An antibody Fv against a mosquito NADH dehydrogenase subunit

The starting design was an antibody Fv, a paired heavy and light variable domain, set against NADH dehydrogenase [ubiquinone] 1 alpha subcomplex subunit 2 from Culicidae. Every structure and binding change described here was computed, not observed.

Target sequence: MRLSLLRAARLSPALKELRVHLCQTGEESKGVREFVSSQYAALKRDNPKLPILIRECSGVQPRLWARYEMGKEKSVSLTNAAAADVAKHIAQLGQ

Starting design: VH: EVQLEESGGGLVTPGGSLRLSCAASGYTFGVRIDSWVRQTPEKRLEWVAFIINGFNLISYPDTVKGRFTISRDDAKNTLYLQMSSLQSEDTAMYYCTRVVGISLDYWGRGTTLTVSS VL: QAVVTQESALTTSPGETVTLTCRSSTGAVTESNFANWVQEKPDHLFTGLIGATNDRAAGVPVRFSGSLIGGKAALTITGAQTEDEAIYFCALDYDLPTVFGGGTKLTVL

Computed backbone of the complex, before any changes:
Amino acid sequence: MRLSLLRAARLSPALKELRVHLCQTGEESKGVREFVSSQYAALKRDNPKLPILIRECSGVQPRLWARYEMGKEKSVSLTNAAAADVAKHIAQLGQ
Amino acid sequence: EVQLEESGGGLVTPGGSLRLSCAASGYTFGVRIDSWVRQTPEKRLEWVAFIINGFNLISYPDTVKGRFTISRDDAKNTLYLQMSSLQSEDTAMYYCTRVVGISLDYWGRGTTLTVSS
Amino acid sequence: QAVVTQESALTTSPGETVTLTCRSSTGAVTESNFANWVQEKPDHLFTGLIGATNDRAAGVPVRFSGSLIGGKAALTITGAQTEDEAIYFCALDYDLPTVFGGGTKLTVL
């Protein structure tokens, strides 16, 4: 058994798409920007076929969107979330 | 299917230390949230530790921070809770839990910790 | 510090619909609180029912449903059965800390 598979941030195949909305400069998006800079590459490496869309818009309130089968979606606010909180929310939605 | 079994509970005097173990009967690949949750004698449930695989995220509430350490041995498929500086309010039934779907999907049957002089 | 409040006890009868609620001291409960519902039966048998507000865990009967109603998380049991007599806990996520309610003892007579 390969121990590296137990440690990967591989999300459920039921998750079809993640979208992260953030403001490039706003204080409310600071933790989201930190998450993207520190964790995005590893998350994408562990989920190569999952679309993970980073959408920067001036003045947007940061938000995480998850799309599942049959067009079902869930979203959560990332306003003032720390980078670790963003990771927790991704894990919760990608179960 | 995963089954969780806690062990290592017992009677400890205040200030003492104890290590709880949670053996899992199956492997979960990919991201998962393993945690320890305790039920006090008053029947209240309290989160005491999370570990999120894949993000290197470990977290504790302020009530146990610095005294409790969650860890995992993936080769043994075992979750641990190392507890030190135990206090009477730590008396509880301790459960390990694993979130694999979208809820607290798996619970062990618990192991009892009693902190008494 | 957030406080999560549930009814201490509710009584229903077989076949009736009953709704348990879960309120946050910090304001309205939203999808961002990832409301979870857990059932406790004797002896210390915990079963996850609902996660992320309204998603049933695998194997949970369809009579259990979750929702947001009037700024609270709600667990509705449509057509209660005698085996549903249990204590039901809700848990709300406040970023990293998860806070449990005090539990609702449901009696089915």

Residues are numbered sequentially along each chain, not by an antibody scheme. Heavy CDR-H1 and CDR-H2 held the target's N-terminal stretch, with heavy Y27 and F29 against target M1 and L6, while heavy F55 lay among target A9, F35, L43 and A87. The light chain met the target's C-terminal helix and a neighboring strand, forming salt bridges from light D93 to target K88 and from light D55 to target K74. Each mutant was compared with its parent sequence, the best design up to that point.

In the light D95K mutant, predicted recognition of the target was better. The original CDR-L3 aspartate sat close to target D85, like charge against like. Lysine lay against target A81 and D85 and hydrogen-bonded to the backbone of target N80, while its own backbone bonded to target K88. Relief of the repulsion probably helped, although heavy G54 lost a backbone hydrogen bond to target R7. This mutant became the parent sequence.

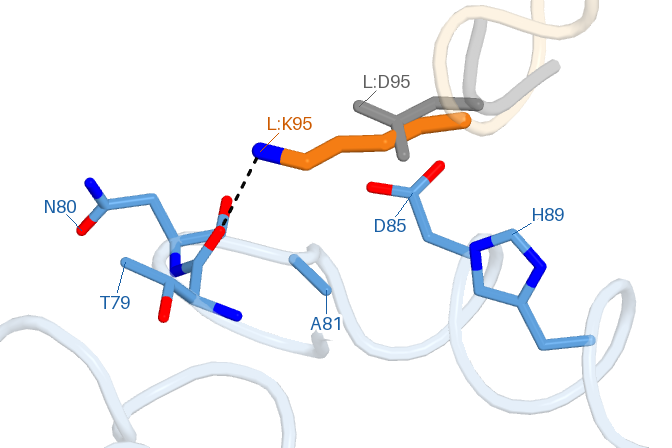
Light D95K near target N80, A81 and D85, with the old side chain gray, the new one orange and target residues blue. Each close-up shows one of several predicted models, with close polar atoms joined by dashes; only those that persist from model to model count as bonds in the text.

Carrying heavy R32D, the binder was predicted to attach less firmly. In CDR-H1, the arginine had hydrogen-bonded to the backbone of target L6. Aspartate formed a salt bridge with target R7 instead, but heavy R72 now sat near that same positive charge, and heavy Y27 and F29 lost target L6. The new ion pair apparently did not cover those costs.

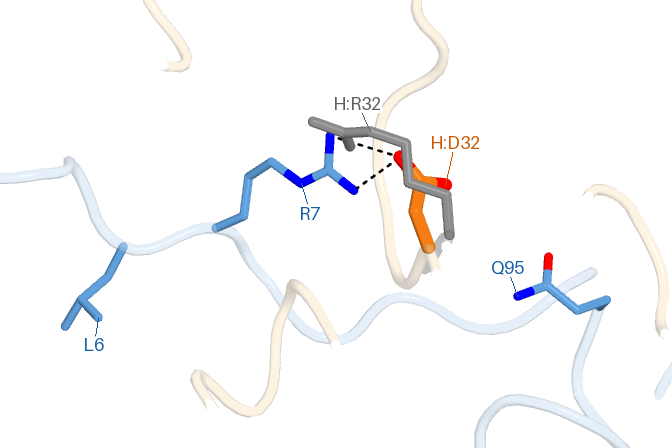
Heavy R32D with target L6, R7 and Q95.

The binder bearing heavy G101P and light F34Y was expected to stick worse than the parent sequence. In CDR-H3, proline exchanged glycine's backbone hydrogen bond to target Q95 for contact with target S12. In CDR-L1, phenylalanine had rested against target V76, H89, Q92 and L93; tyrosine added a hydrogen bond to H89 but left V76. This mutant alone could not assign the loss to either mutation.

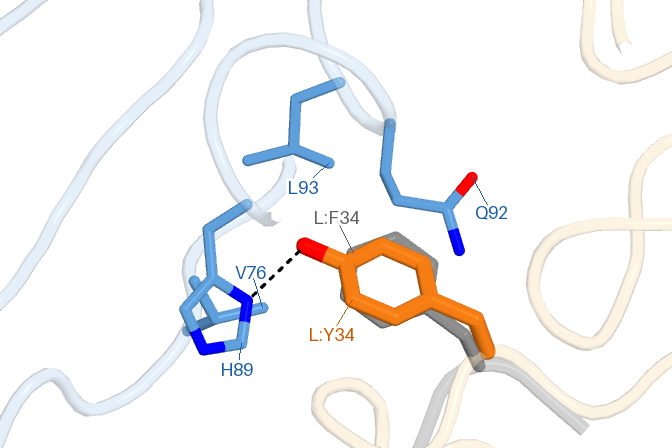
Light F34Y with target V76, H89, Q92 and L93.

The sequence containing heavy V100S bound with about unchanged tightness in the model and was not kept. Valine and serine both only grazed target Q95, so this CDR-H3 side chain seemed to contribute little.

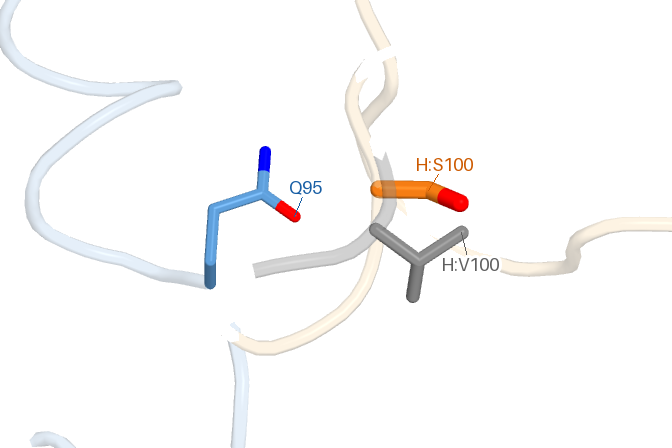
Heavy V100S beside target Q95.

Predicted affinity for heavy V31I stayed about the same. Like valine, isoleucine nestled against target A9, L11 and A91 and paired its backbone with target R10. Its extra carbon added contact with R10 to no evident benefit, and valine remained.

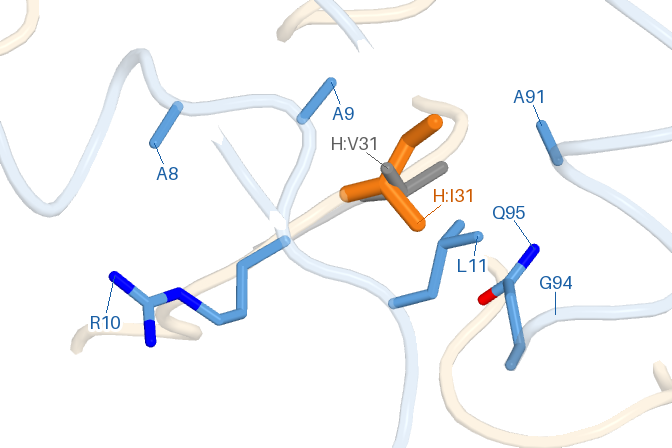
Heavy V31I among target A9, R10, L11 and A91.

With heavy I102E and light F34Y, predicted binding deteriorated sharply, and the Fv shifted on the target. The CDR-H3 isoleucine had contacted target Q95, whereas glutamate lay against target Q92 and hydrogen-bonded to target H89. Tyrosine bonded to H89 and to the backbone of target S77, but left Q92 and L93. Heavy Y27 and F29 lost target L6, so the new polar contacts may have come at the expense of the overall fit.

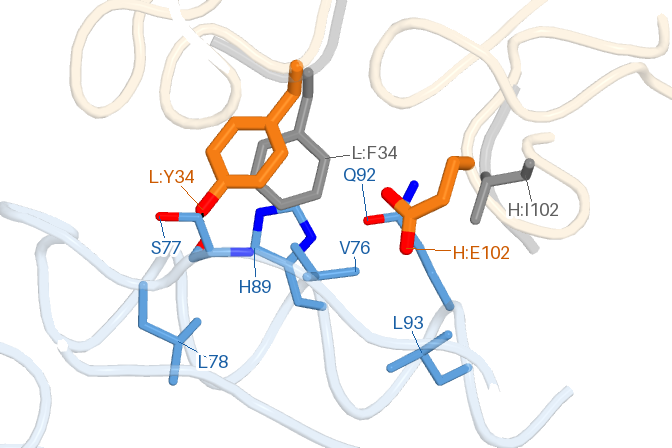
Light F34Y and heavy I102E near target S77, H89 and Q92, with the old binder laid onto the new pose.

In the mutant with light F34Y alone, predicted recognition was far poorer. Tyrosine kept target V76 and H89 but gave up Q92 and L93, and several heavy-chain contacts with target L6 disappeared. An added hydroxyl was thus enough to do harm, perhaps because the longer side chain fitted badly between strand and helix. It may also account for the losses in both double mutants that contained it.

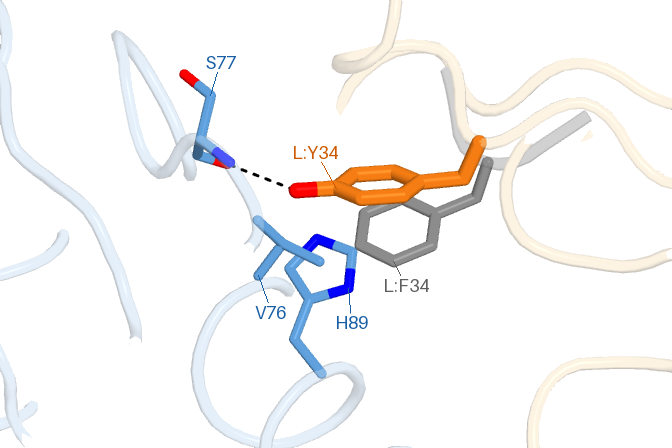
Light F34Y near target V76, S77 and H89, with the old binder laid onto the new pose.

Carrying heavy G54S, the binder was expected to attach less firmly. This CDR-H2 glycine skimmed target R7, A8 and A9. Serine touched A9 and hydrogen-bonded to the backbone of A8, but heavy F29, R32 and D74 all lost target L6. Even a small side chain here may displace the target's N-terminal stretch.

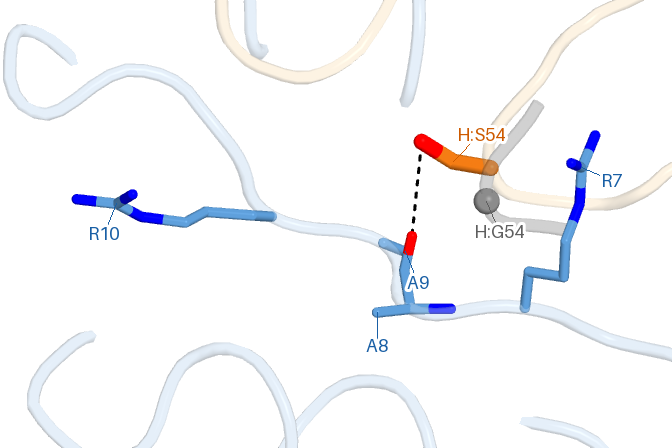
Heavy G54S beside target R7, A8, A9 and R10.

The binder bearing heavy I52D was predicted to stick far worse than the parent sequence. In CDR-H2, isoleucine had leaned on target K88 and A91. With aspartate, the complex could not be modelled reliably, so its contacts were unknown. A nearby lysine might seem to invite an acid, but the site probably needed a nonpolar partner for the alanine and the lysine's hydrocarbon stem.

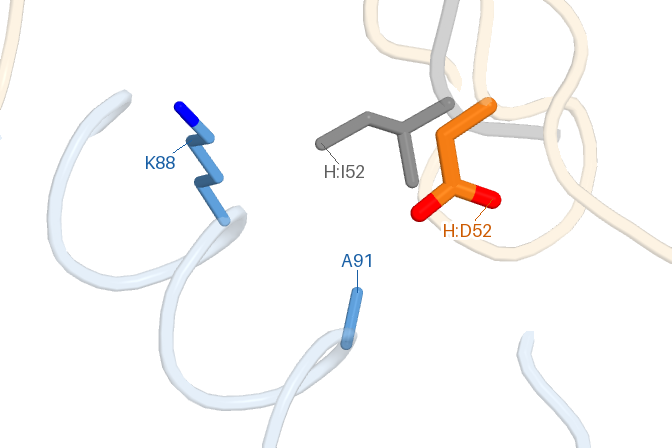
Heavy I52D near target K88 and A91, with the mutant laid onto the earlier design's pose.

The sequence containing heavy T28G and heavy I52V bound about as tightly in the model and was set aside. Threonine had only brushed target L6, and glycine made no lasting contact. Valine kept target K88 and traded A91 for A87, consistent with a site that accepts nonpolar side chains. Some heavy-chain contacts with L6 vanished here too, while others formed on the target's helices, so losing them did not always mean a weaker prediction.

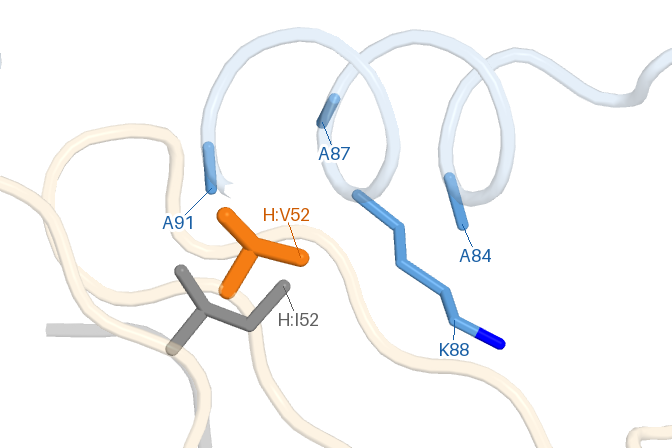
Heavy I52V with target A84, A87, K88 and A91.

Predicted affinity for heavy V100M with light E31D stayed about level, and neither was kept. Methionine, like valine, scarcely reached target Q95. The CDR-L1 glutamate had brushed target S75 and V76, and the shorter aspartate brushed only S75. Both positions appeared peripheral in this parent sequence.

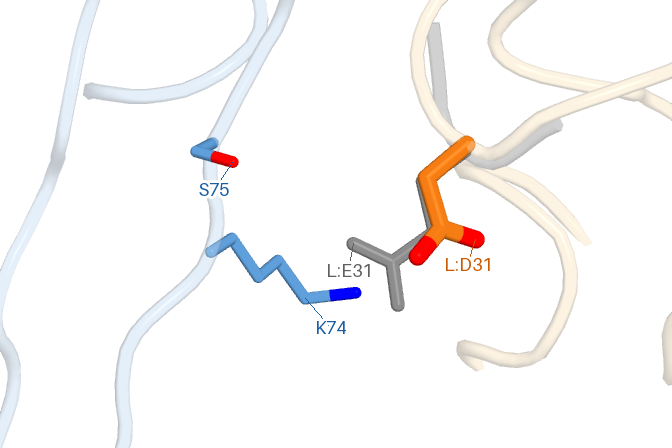
Light E31D near target K74 and S75.

With heavy G54N, predicted binding deteriorated greatly. Where glycine had made only glancing contact, asparagine pressed against target A9 and hydrogen-bonded to its backbone, while heavy Y27 and F29 lost target L6. As with serine, a local gain accompanied a weaker complex, suggesting that this loop needed glycine's small size or backbone freedom.

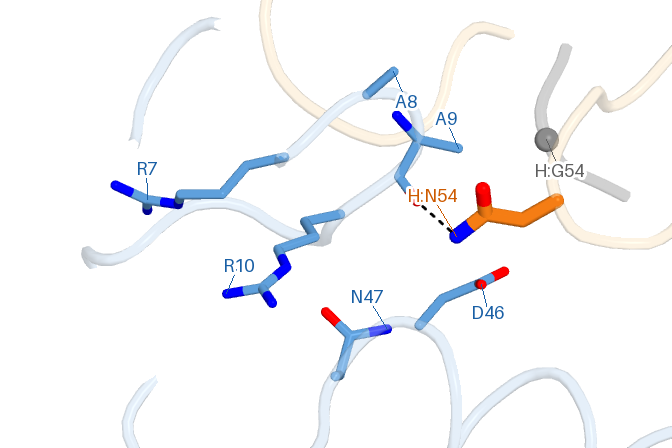
Heavy G54N with target R7, A8, A9 and R10.

In the light S32V mutant, predicted recognition was poorer. The CDR-L1 serine had touched target V76 and hydrogen-bonded to the backbone of target S77. Valine, whose side chain cannot hydrogen-bond, only grazed target S77 and T79, and light D93 lost its bond to target Q92. The strand's backbone seemed to favor a polar partner.

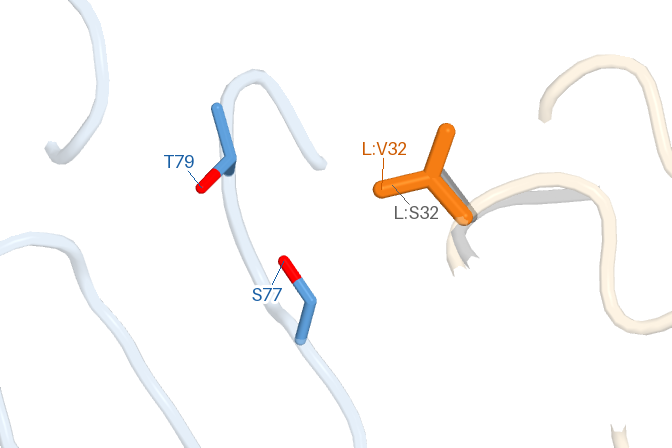
Light S32V near target S77 and T79, with the old binder laid onto the new pose.

Carrying light A52E and light N54D, the binder was predicted to attach less firmly. Both original CDR-L2 residues had made slight contact with target K74. The glutamate's backbone now hydrogen-bonded to it, and the aspartate formed a salt bridge, but heavy F29 and R32 lost target L6. Light D55 already served K74, so more acid may have added little, though the local contacts did not explain the decline.

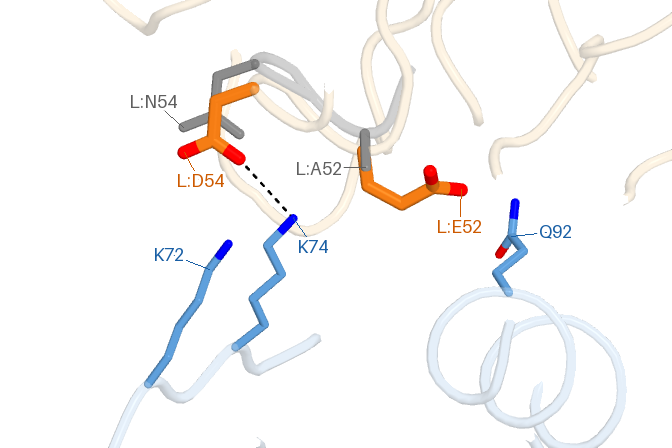
Light A52E and N54D with target K72, K74 and Q92.

The binder bearing light S32N was expected to stick better than the parent sequence. Asparagine preserved serine's contact with target V76 and its hydrogen bond to the backbone of target S77, and also lay against S77. Unlike valine, it offered more surface while staying polar, which plausibly outweighed light L96 losing target D85. This mutant became the parent sequence.

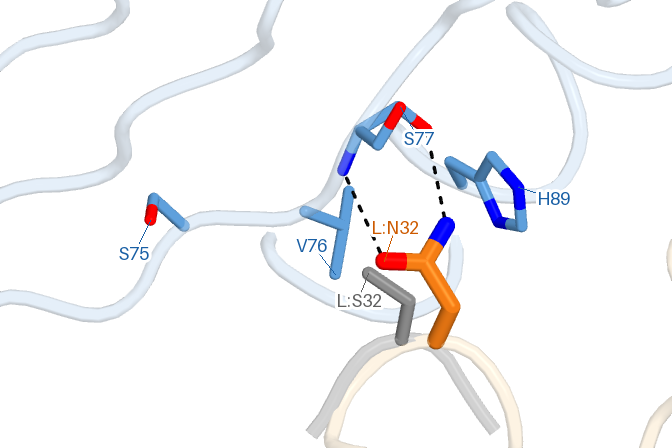
Light S32N with target S75, V76, S77 and H89.

The sequence containing heavy V99K and light F34H bound more tightly in the model, and both mutations were carried forward. The CDR-H3 valine had hardly touched target Q95, and lysine had no stable contact. Histidine left target V76, kept Q92 and L93, and hydrogen-bonded to H89, while heavy I102 gained target Y68. Tyrosine had sometimes bonded to H89 too, so histidine's smaller ring may have mattered, but neither mutation was tested alone.

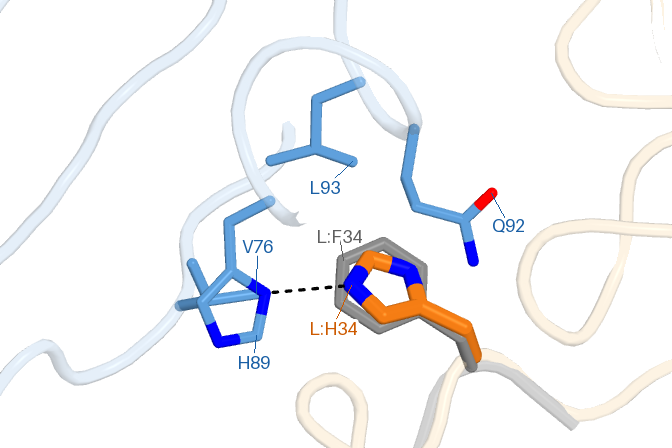
Light F34H with target V76, H89, Q92 and L93.

Predicted affinity for heavy F29I with heavy G54Y fell steeply. Phenylalanine had covered target M1, L5 and L6, and isoleucine held none of them. Tyrosine gave up glycine's backbone hydrogen bond to target R7, which was present in this parent sequence, and reached target A9, R10, L43, D46 and N47. Heavy Y27 also lost the N-terminus. Either mutation could have been responsible, though the result matched the other replacements of this glycine.

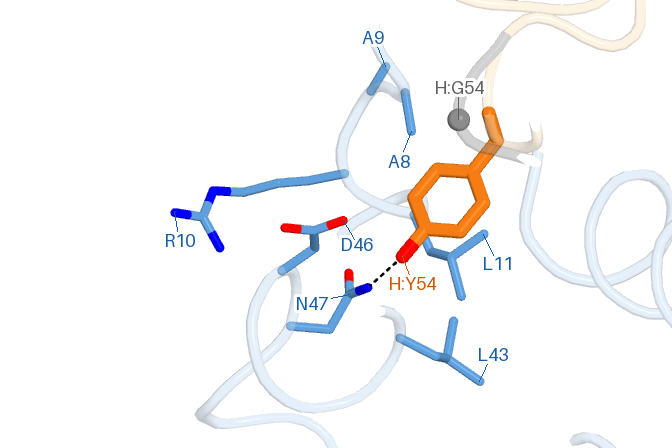
Heavy G54Y with target A9, R10, L43, D46 and N47.

With heavy V31F and heavy I102L, predicted binding deteriorated markedly. Phenylalanine kept target A9, L11 and A91 but lost valine's contact with Q95 and its backbone pairing with R10, and heavy Y27 let go of target M1 and L6. Leucine kept isoleucine's contact with target Y68 and added L93. The ring may have been too bulky for a site that had accepted isoleucine, although the mutations were not separated.

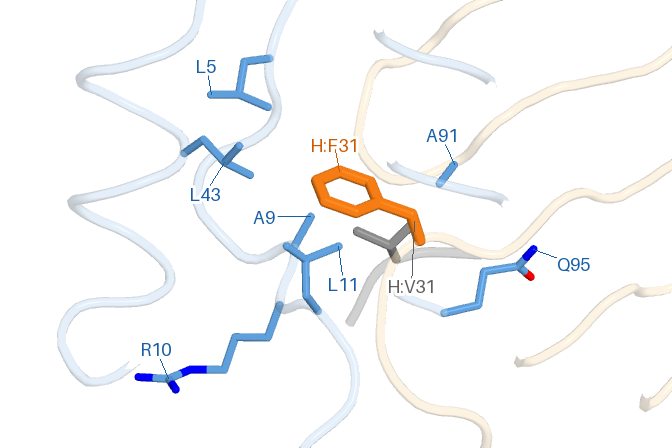
Heavy V31F among target A9, R10, L11 and A91.

The best design overall combined light D95K, S32N and F34H with heavy V99K. It was predicted to bind far better than the starting design, with a confidently modelled interface.

Final design: VH: EVQLEESGGGLVTPGGSLRLSCAASGYTFGVRIDSWVRQTPEKRLEWVAFIINGFNLISYPDTVKGRFTISRDDAKNTLYLQMSSLQSEDTAMYYCTRKVGISLDYWGRGTTLTVSS VL: QAVVTQESALTTSPGETVTLTCRSSTGAVTENNHANWVQEKPDHLFTGLIGATNDRAAGVPVRFSGSLIGGKAALTITGAQTEDEAIYFCALDYKLPTVFGGGTKLTVL

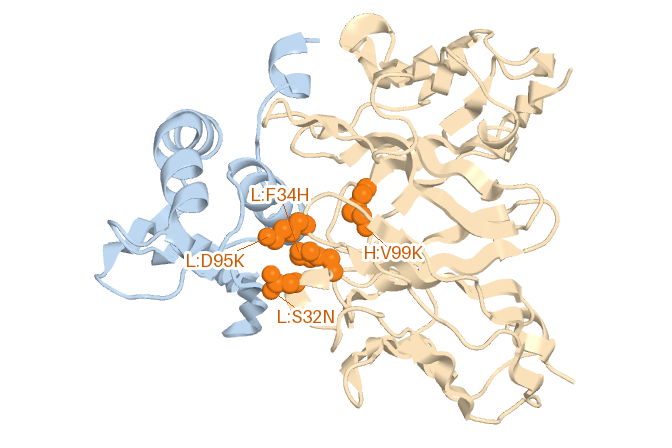
The final complex, with the target pale blue, the binder pale orange and side chains that differ from the start as orange spheres.

On the heavy chain, the predictions favored keeping the close fit to the target's N-terminal stretch: aromatic Y27 and F29 over target M1 and L6, R32 bonding to the target backbone, valine or isoleucine at 31, and glycine at 54. Heavy 52 suited isoleucine or valine against target K88, and heavy F55, never varied, supplied a broad nonpolar contact. Heavy 100 appeared tolerant.

On the light chain, they favored lysine at 95 beside target D85 and asparagine at 32 against the backbone of target S77. Histidine at light 34, facing target H89, was favored in combination with heavy K99. Light D55 and D93 supplied the salt bridges to target K74 and K88.

The predictions argued against aspartate at heavy 32 or 52, a side chain at heavy 54, valine at light 32, tyrosine at light 34 and extra acids around target K74, and less certainly against an aromatic ring at heavy 31. A new hydrogen bond or salt bridge was not enough in itself, and the favored mutants gained their contacts while keeping the heavy chain's hold on target L6.